# Reshaping a minibinder's interface with a peptidase C39 domain

A tyrosine followed by two prolines marks this site, on a loop of the peptidase C39 domain-containing protein from Candidatus Gottesmanbacteria. Phenylalanines and arginines lie nearby, and a 91-residue minibinder meets the surface with three helices.

Target: MNKEGKLRQLHIELFKQTEGFCGPASLKMVLAYYGTEKTEDELADLMGATREYGCDPIDIVSAAEKVGFSAQYKERSNIKEITSFIDQKIPIIVQWFSPEENGHYSVISGYEDDNLVMVDPLTGSIRQIASQDFLNRWFELDSYPPQNPANFKLREIIVIKPKE

Starting binder: KKDKDDDDSFSSEDVKEIIKQAFKLFIKILQKKYEKIKKKKSSKDSKREIRKEFRKKVFEYIVPFMSFLDDNGDEFIDFVLDIFSDEDKKR

A model of the two together, with the target as the first chain:
Amino acid sequence: MNKEGKLRQLHIELFKQTEGFCGPASLKMVLAYYGTEKTEDELADLMGATREYGCDPIDIVSAAEKVGFSAQYKERSNIKEITSFIDQKIPIIVQWFSPEENGHYSVISGYEDDNLVMVDPLTGSIRQIASQDFLNRWFELDSYPPQNPANFKLREIIVIKPKE
Amino acid sequence: KKDKDDDDSFSSEDVKEIIKQAFKLFIKILQKKYEKIKKKKSSKDSKREIRKEFRKKVFEYIVPFMSFLDDNGDEFIDFVLDIFSDEDKKR
Repeated sequence: MNKEGKLRQLHIELFKQTEGFCGPASLKMVLAYYGTEKTEDELADLMGATREYGCDPIDIVSAAEKVGFSAQYKERSNIKEITSFIDQKIPIIVQWFSPEENGHYSVISGYEDDNLVMVDPLTGSIRQIASQDFLNRWFELDSYPPQNPANFKLREIIVIKPKE
Repeated sequence: KKDKDDDDSFSSEDVKEIIKQAFKLFIKILQKKYEKIKKKKSSKDSKREIRKEFRKKVFEYIVPFMSFLDDNGDEFIDFVLDIFSDEDKKR
């Protein structure tokens, strides 16, 4: 046991994204948590991210794998799964419908009661968000405009871990 | 249990069907909003700018809809996603 007691908040070094790069910035923060330093631009290149369209979750997975990490994308997660990962000291990248115009990837770094602790690269800051408010915004559209319900990607997470 | 347990009330299946139809209607409303924005933005605006305005415009419509879905629990959301995911692939 590394630390005594339950961890409710992982220590993520804050980083403010440049325009369009919430995906690269979120990955940068998670890799730094595991002791791997990469620049936002290096990760954007690995992902094929653009300022106009950002990147897709699978691009983040691919970039993490190229850097030597295990990575998995999943839809249809839930709050309990997130808190379980946090208890294992694994921060979670989420895709969500941010109230700000440009941020839609962030890192969940902890929880306390019914709140999640989120590091949002759009502002480069930590915030608490009520789990119910997060659930109501935990989606993204993969088509503009959407053509059918499948274009709503609900409850997406990206899990990145050191290789075993 | 052959007797009418839920004759006068909404069943889980009734709620799921209502959500499927509401979701389809919601998609049509969003498409209409997008087309309005696209027409106003005209020629020179990038797809990114159209998308950004669309996100702002629909934000107030999507959050109440998502709140309704979330209040019905994870299994309900999974059911809706499974039905539509299978239908879209068969298309």

Every structure and change in binding here is computed, not measured.

Binder helix 1 follows the target from that tyrosine, Y144, to F152. Helix 2 crosses target Y144, F97 and F139, while helix 3 faces target R76 and R155. Each round mutates the baseline, the best binder so far.

## Round 1: R48H+F54W

R48H+F54W in the binder is predicted to weaken binding. Histidine loses the salt bridge to target E19, while tryptophan stays on target Y144 but shifts from P146 to P145. Binder R55 also loses its salt bridge to target E140. Either mutation could be responsible, and neither is kept.

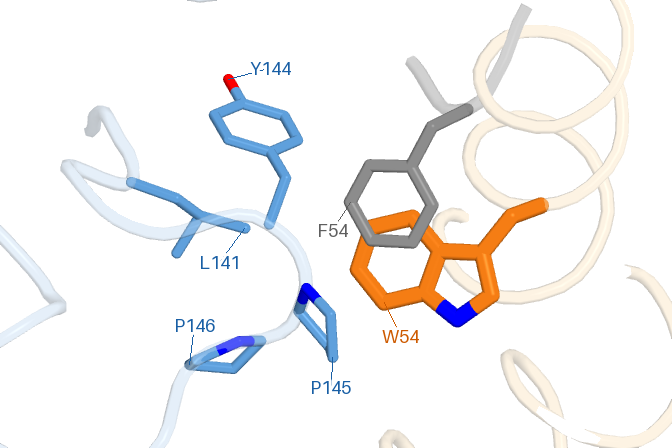
F54W, with the old side chain gray, the new one orange, and target L141, Y144, P145 and P146 blue. Dashes in these pictures mark polar contacts in a single prediction; the description keeps to bonds found in a majority of the models.

## Round 2: Y34F+R51N+I62N

Once Y34F+R51N+I62N is made, the binder is expected to grip far more loosely than the baseline. Binder F34 keeps the tyrosine's partners, but N51 loses target Y53 and N62 only grazes target F139. An amide probably covers that aromatic ring poorly, though its share of the damage is unknown. The baseline stands.

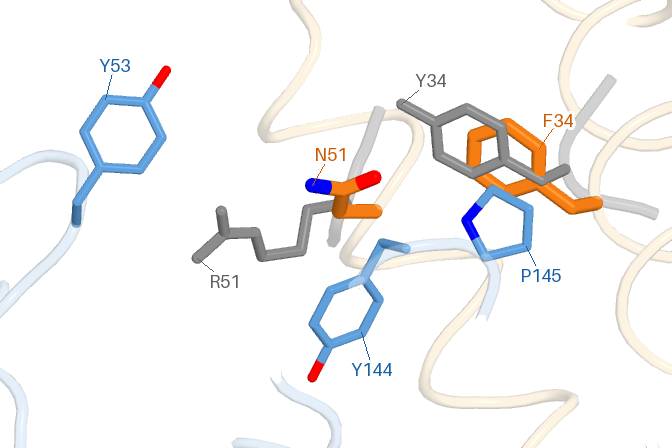
Y34F and R51N beside target Y53, Y144 and P145.

## Round 3: F23K+S46Y

Think of F23K+S46Y as a large predicted downgrade. Binder F23 rests against target P149 and F152; lysine finds no lasting partner, and the binder docks differently. Position 46 has no stable contact before or after, so the lost ring is the likelier cause. Both mutations are dropped.

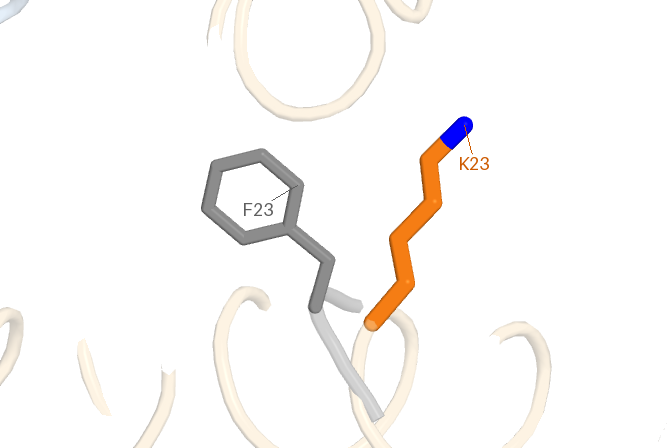
F23K, with the old binder overlaid on the new pose and no target residue near enough to draw.

## Round 4: Q31H+D82G

The Q31H+D82G variant shows a predicted affinity loss and is set aside. Histidine preserves the hydrogen bond to the target's P146 backbone but loses the one to Q147. Glycine removes a salt bridge to target R76 and may also make helix 3 less stable.

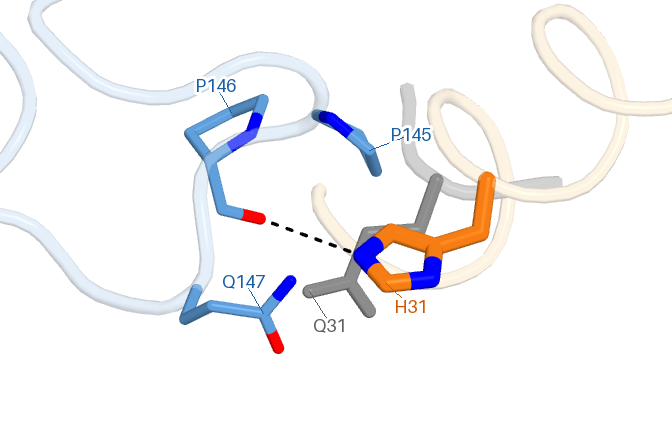
Q31H against target P145, P146 and Q147.

## Round 5: F23K+I27L+S67A

The binder is altered by F23K+I27L+S67A. Its modelled grip loosens sharply, so the baseline stays. No reliable placement emerges from which to read new contacts. F23K is again a suspect, but reshaping binder I27, which normally fits along target P146, Q147, N148 and F152, could contribute.

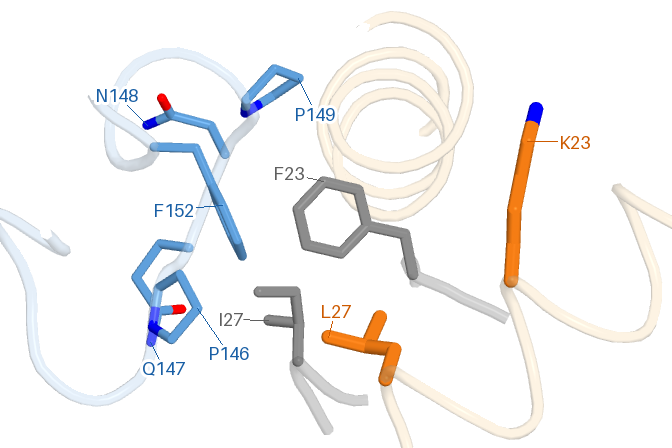
I27L and F23K with target P146, Q147, N148, P149 and F152.

## Round 6: Q31N+K47N

Q31N+K47N weakens predicted binding and is not retained. Binder N31 reproduces the glutamine's interactions, and position 47 still only brushes the target. Binder L30 slips off target P146 and F59 off target P99, but packing is gained elsewhere, so the contacts offer no clear explanation.

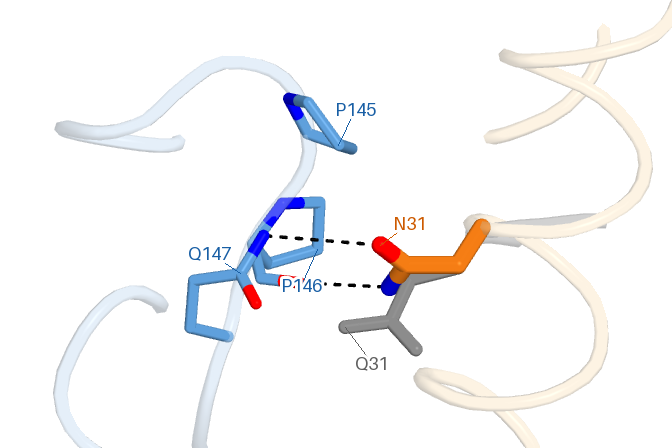
Q31N beside target P145, P146 and Q147.

## Round 7: R48K+F84K+D88L

With R48K+F84K+D88L, the binder is expected to hold far more loosely, and the set is discarded. Its position on the target becomes uncertain. In the baseline, binder F84 covers target P149, a nonpolar ring that plausibly suits lysine poorly, but the mutations cannot be separated here.

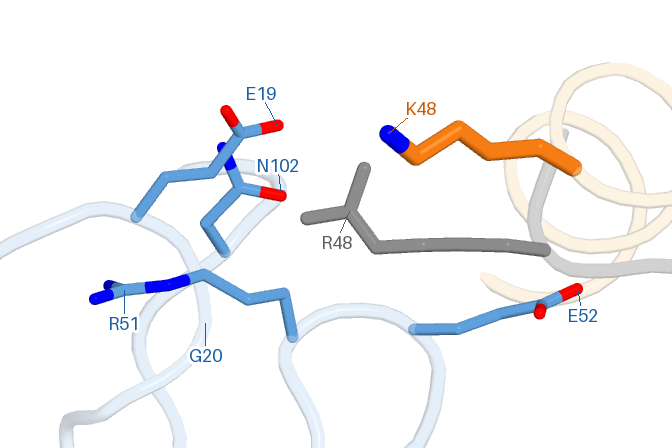
R48K overlaid on the earlier pose, near target E19, E52 and N102.

## Round 8: L30S+F59A+D82I

L30S+F59A+D82I amounts to a predicted downgrade. Serine still reaches target P146, but alanine keeps only target F97, giving up P99 and R137. Isoleucine cannot replace the salt bridge to target R76, and binder D74 parts from target R155. Lost packing and charge pairing may both matter; the baseline is unchanged.

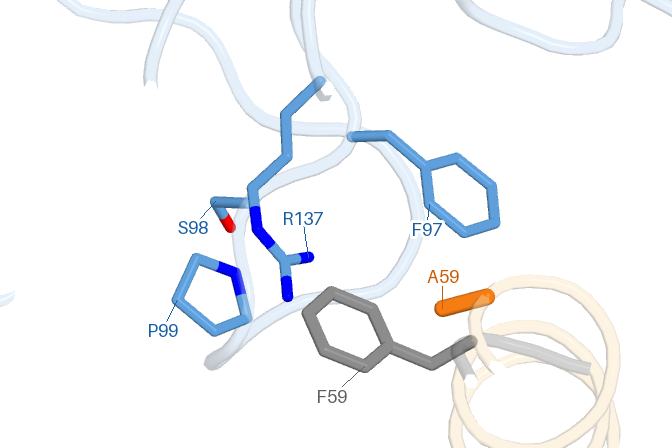
F59A facing target F97, S98, P99 and R137.

## Round 9: D70P+D88Q

The D70P+D88Q variant loses predicted affinity and is dropped. Binder D70 lies against target L135, hydrogen-bonds to the N136 backbone and pairs with R155. Proline does none of this and may distort helix 2, where binder M66 loses target F139 and L154. Binder D88 has only a glancing contact to lose.

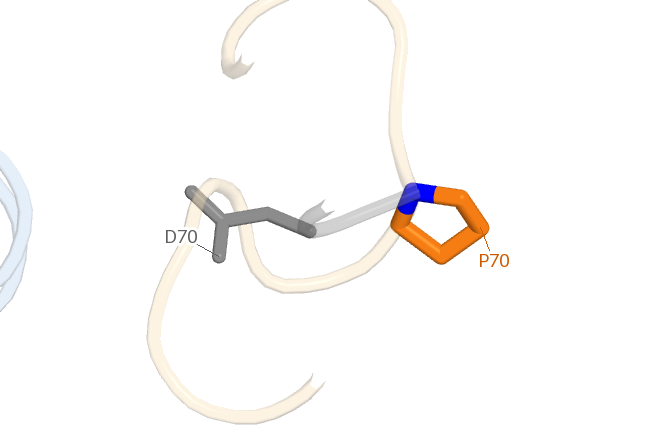
D70P, with the old binder overlaid on the new pose and no target residue within drawing range.

## Round 10: Y34W+I62T+V63A

The binder receives Y34W+I62T+V63A. Its modelled grip tightens, and this becomes the baseline. Tryptophan offers target Y144 and P145 a broader ring, threonine touches target F152 as well as F139, and position 63 still just skims target N136. Binder V58 now meets target F97 and L141. Helix 2 may be seating more closely, but no single mutation can claim the gain.

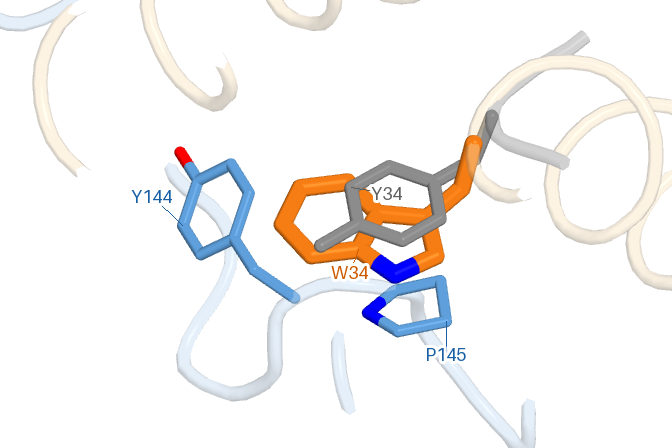
Y34W against target Y144 and P145.

## Round 11: K47E+T62L

K47E+T62L is predicted to weaken binding relative to the new baseline, which stays. Glutamate loses the hydrogen bond that binder K47 now makes to the backbone of target E52, and puts negative charge near that acid. Leucine keeps target F139 and F152, but binder F26 loses its hold on the latter, perhaps through crowding.

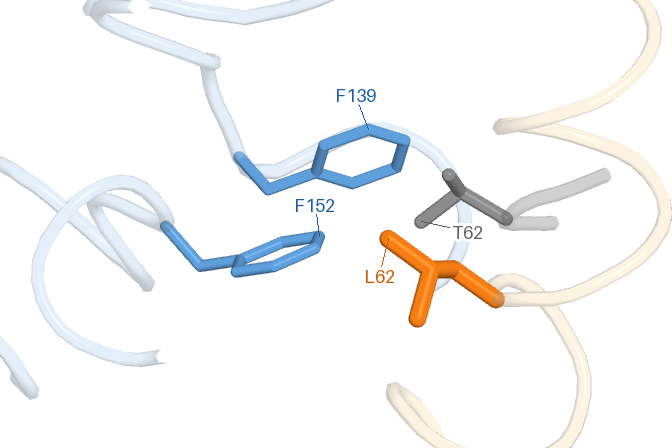
T62L beside target F139 and F152.

## Round 12: K52L+K56R+L81D

Once K52L+K56R+L81D is made, the expected grip is far looser, and the variant is abandoned. Binder positions 52 and 56 make only marginal contact. Aspartate at 81 forfeits the leucine's packing with target P149 and A150, a plausible source of the loss, although binder R48 also loses its salt bridge to target E19.

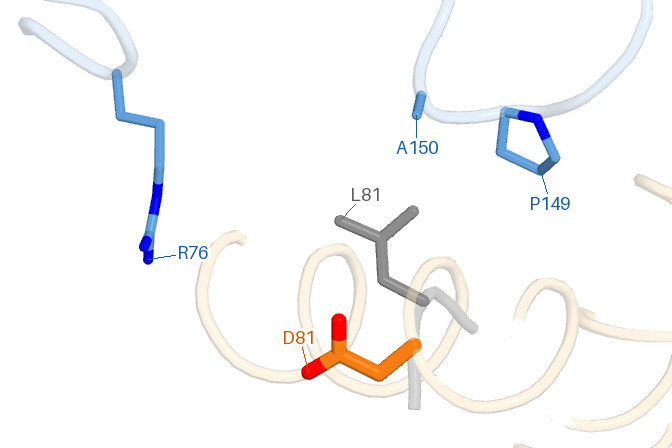
L81D with target R76, P149 and A150.

## Round 13: L30K+V80A

Think of L30K+V80A as a severe predicted downgrade, with no trustworthy docking arrangement. In the baseline, binder L30 covers target P146 and F152, while binder V80 touches target P149. Adding charge and trimming a side chain probably undermine this hydrophobic patch. Neither mutation carries forward.

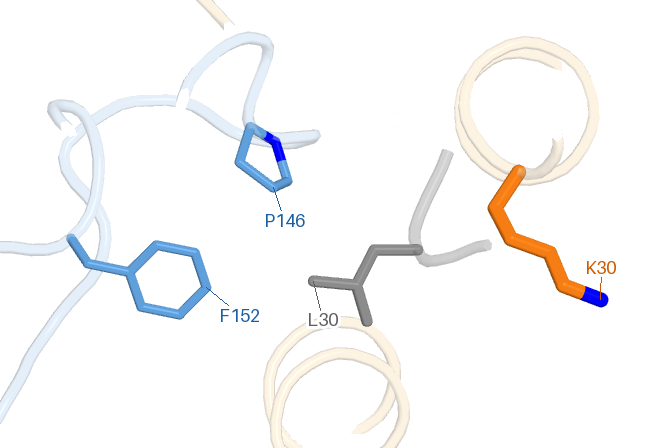
L30K overlaid on the earlier pose, beside target P146 and F152.

## Round 14: R51A+S67I

The R51A+S67I variant gives a predicted affinity loss and is not kept. Binder R51 lies along target Y53 and Y144 and hydrogen-bonds to the E52 backbone; alanine reaches none of them. Isoleucine gains packing with target N136, apparently too little to compensate.

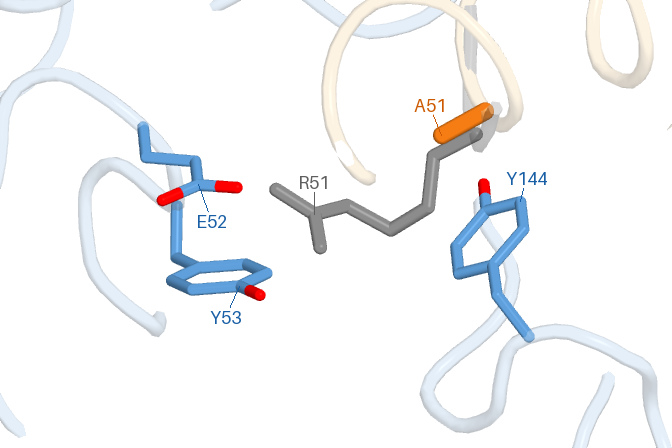
R51A near target E52, Y53 and Y144.

## Round 15: F54W+R55A+D74N

The binder is altered by F54W+R55A+D74N. Its computed grip becomes much looser, and it can no longer be placed with confidence. Alanine cannot supply binder R55's salt bridge to target E140 or its hydrogen bonds to target Y144 and N102. That seems costly, but D74N also removes a charge facing target R76 and R155, and F54W adds bulk. The baseline holds.

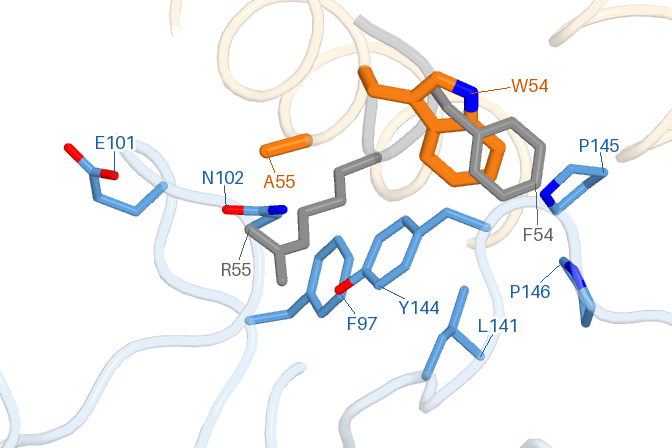
R55A and F54W among target F97, N102, L141 and Y144.

## Round 16: L69V+D78E+L81D

L69V+D78E+L81D weakens predicted binding and is set aside. Binder D81 now forms a salt bridge to target R76, while E78 loses that pairing and V69 scarcely reaches target R155. The likely net effect is a relocated salt bridge at the price of the leucine's nonpolar packing.

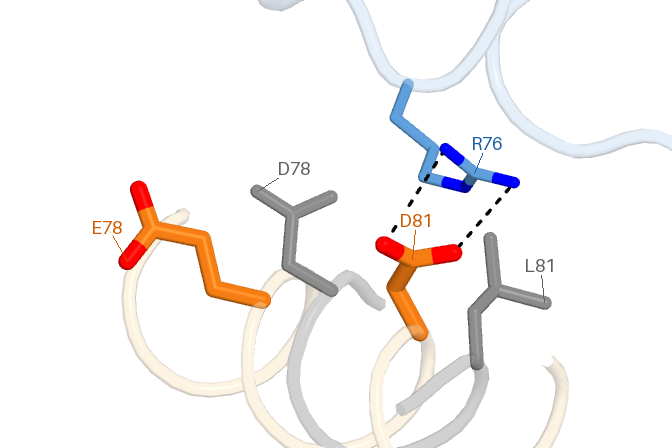
L81D and D78E around target R76, with the old binder overlaid on the new pose.

## Round 17: R48K+D70N

With R48K+D70N, the binder is expected to grip more tightly, and both mutations join the baseline. Binder D70 has by now only its packing against target L135; asparagine adds hydrogen bonds to that residue's backbone and to target N136 and R155. An amide both donates and accepts, which may suit this mixed polar surface. Binder D71 also bonds to target Q132, while K48 trades target E19 and E52 for Y53. The credit belongs to the pair.

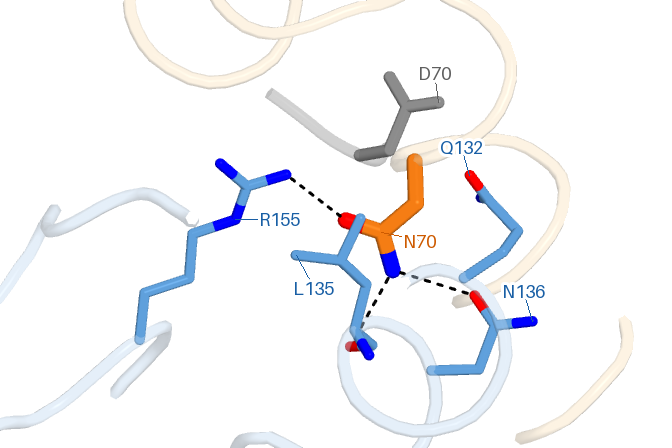
D70N among target Q132, L135, N136 and R155.

## Round 18: K1G+Q31K+K52L

K1G+Q31K+K52L amounts to a large predicted downgrade and is dropped. Binder K31 keeps a hydrogen bond to target Q147 but loses the one to the P146 backbone. Binder positions 1 and 52 have little or no contact, while F59 and D71 lose target N136 and Q132, respectively. Q31K is a reasonable suspect, though these shifts hardly explain so large an effect.

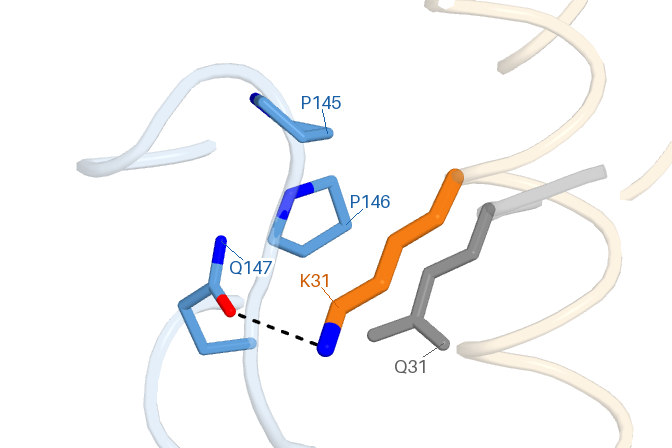
Q31K beside target P145, P146 and Q147.

## The resulting design

The best design comes from round 17 and carries Y34W+R48K+I62T+V63A+D70N. Its predicted binding is far better than the starting binder's, and its interface is modelled with confidence.

Final binder: KKDKDDDDSFSSEDVKEIIKQAFKLFIKILQKKWEKIKKKKSSKDSKKEIRKEFRKKVFEYTAPFMSFLNDNGDEFIDFVLDIFSDEDKKR

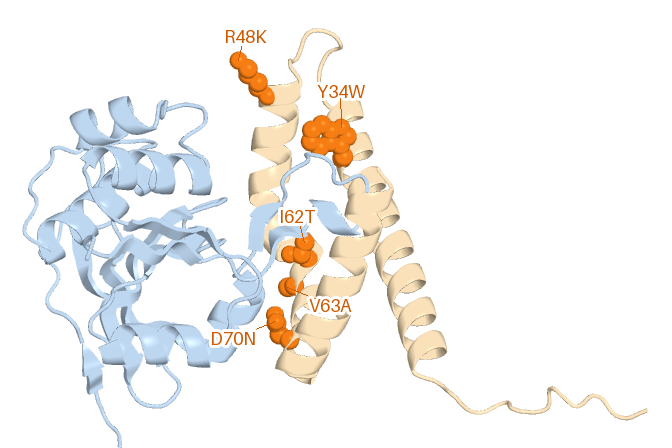
The whole final complex, with the target pale blue, the binder pale orange and side chains that differ from the start as orange spheres.

## What this target wants

The predictions favor a hydrophobic center. Binder F23, F26, I27, L30 and F84 cover the patch formed by target P146, P149 and F152, with W34 and F54 against target Y144. Binder V58, T62 and M66 surround target F139, and binder L81 supplies nonpolar packing against target R76 and L154.

Around that center, they favor specific polar partners: glutamine at binder position 31 for the target's P146 backbone and Q147, arginines at 51 and 55 along target Y144, with the latter also reaching E140, and asparagine at 70 for target L135, N136 and R155. Aspartates at 74, 78 and 82 complement target R155 and R76.

They disfavor charge at binder positions 23, 30, 81 and 84, alanine at 51, 55 or 59, tryptophan at 54, proline at 70, and histidine, asparagine or lysine at 31. Because every round combines mutations, each of these single-position preferences remains an inference.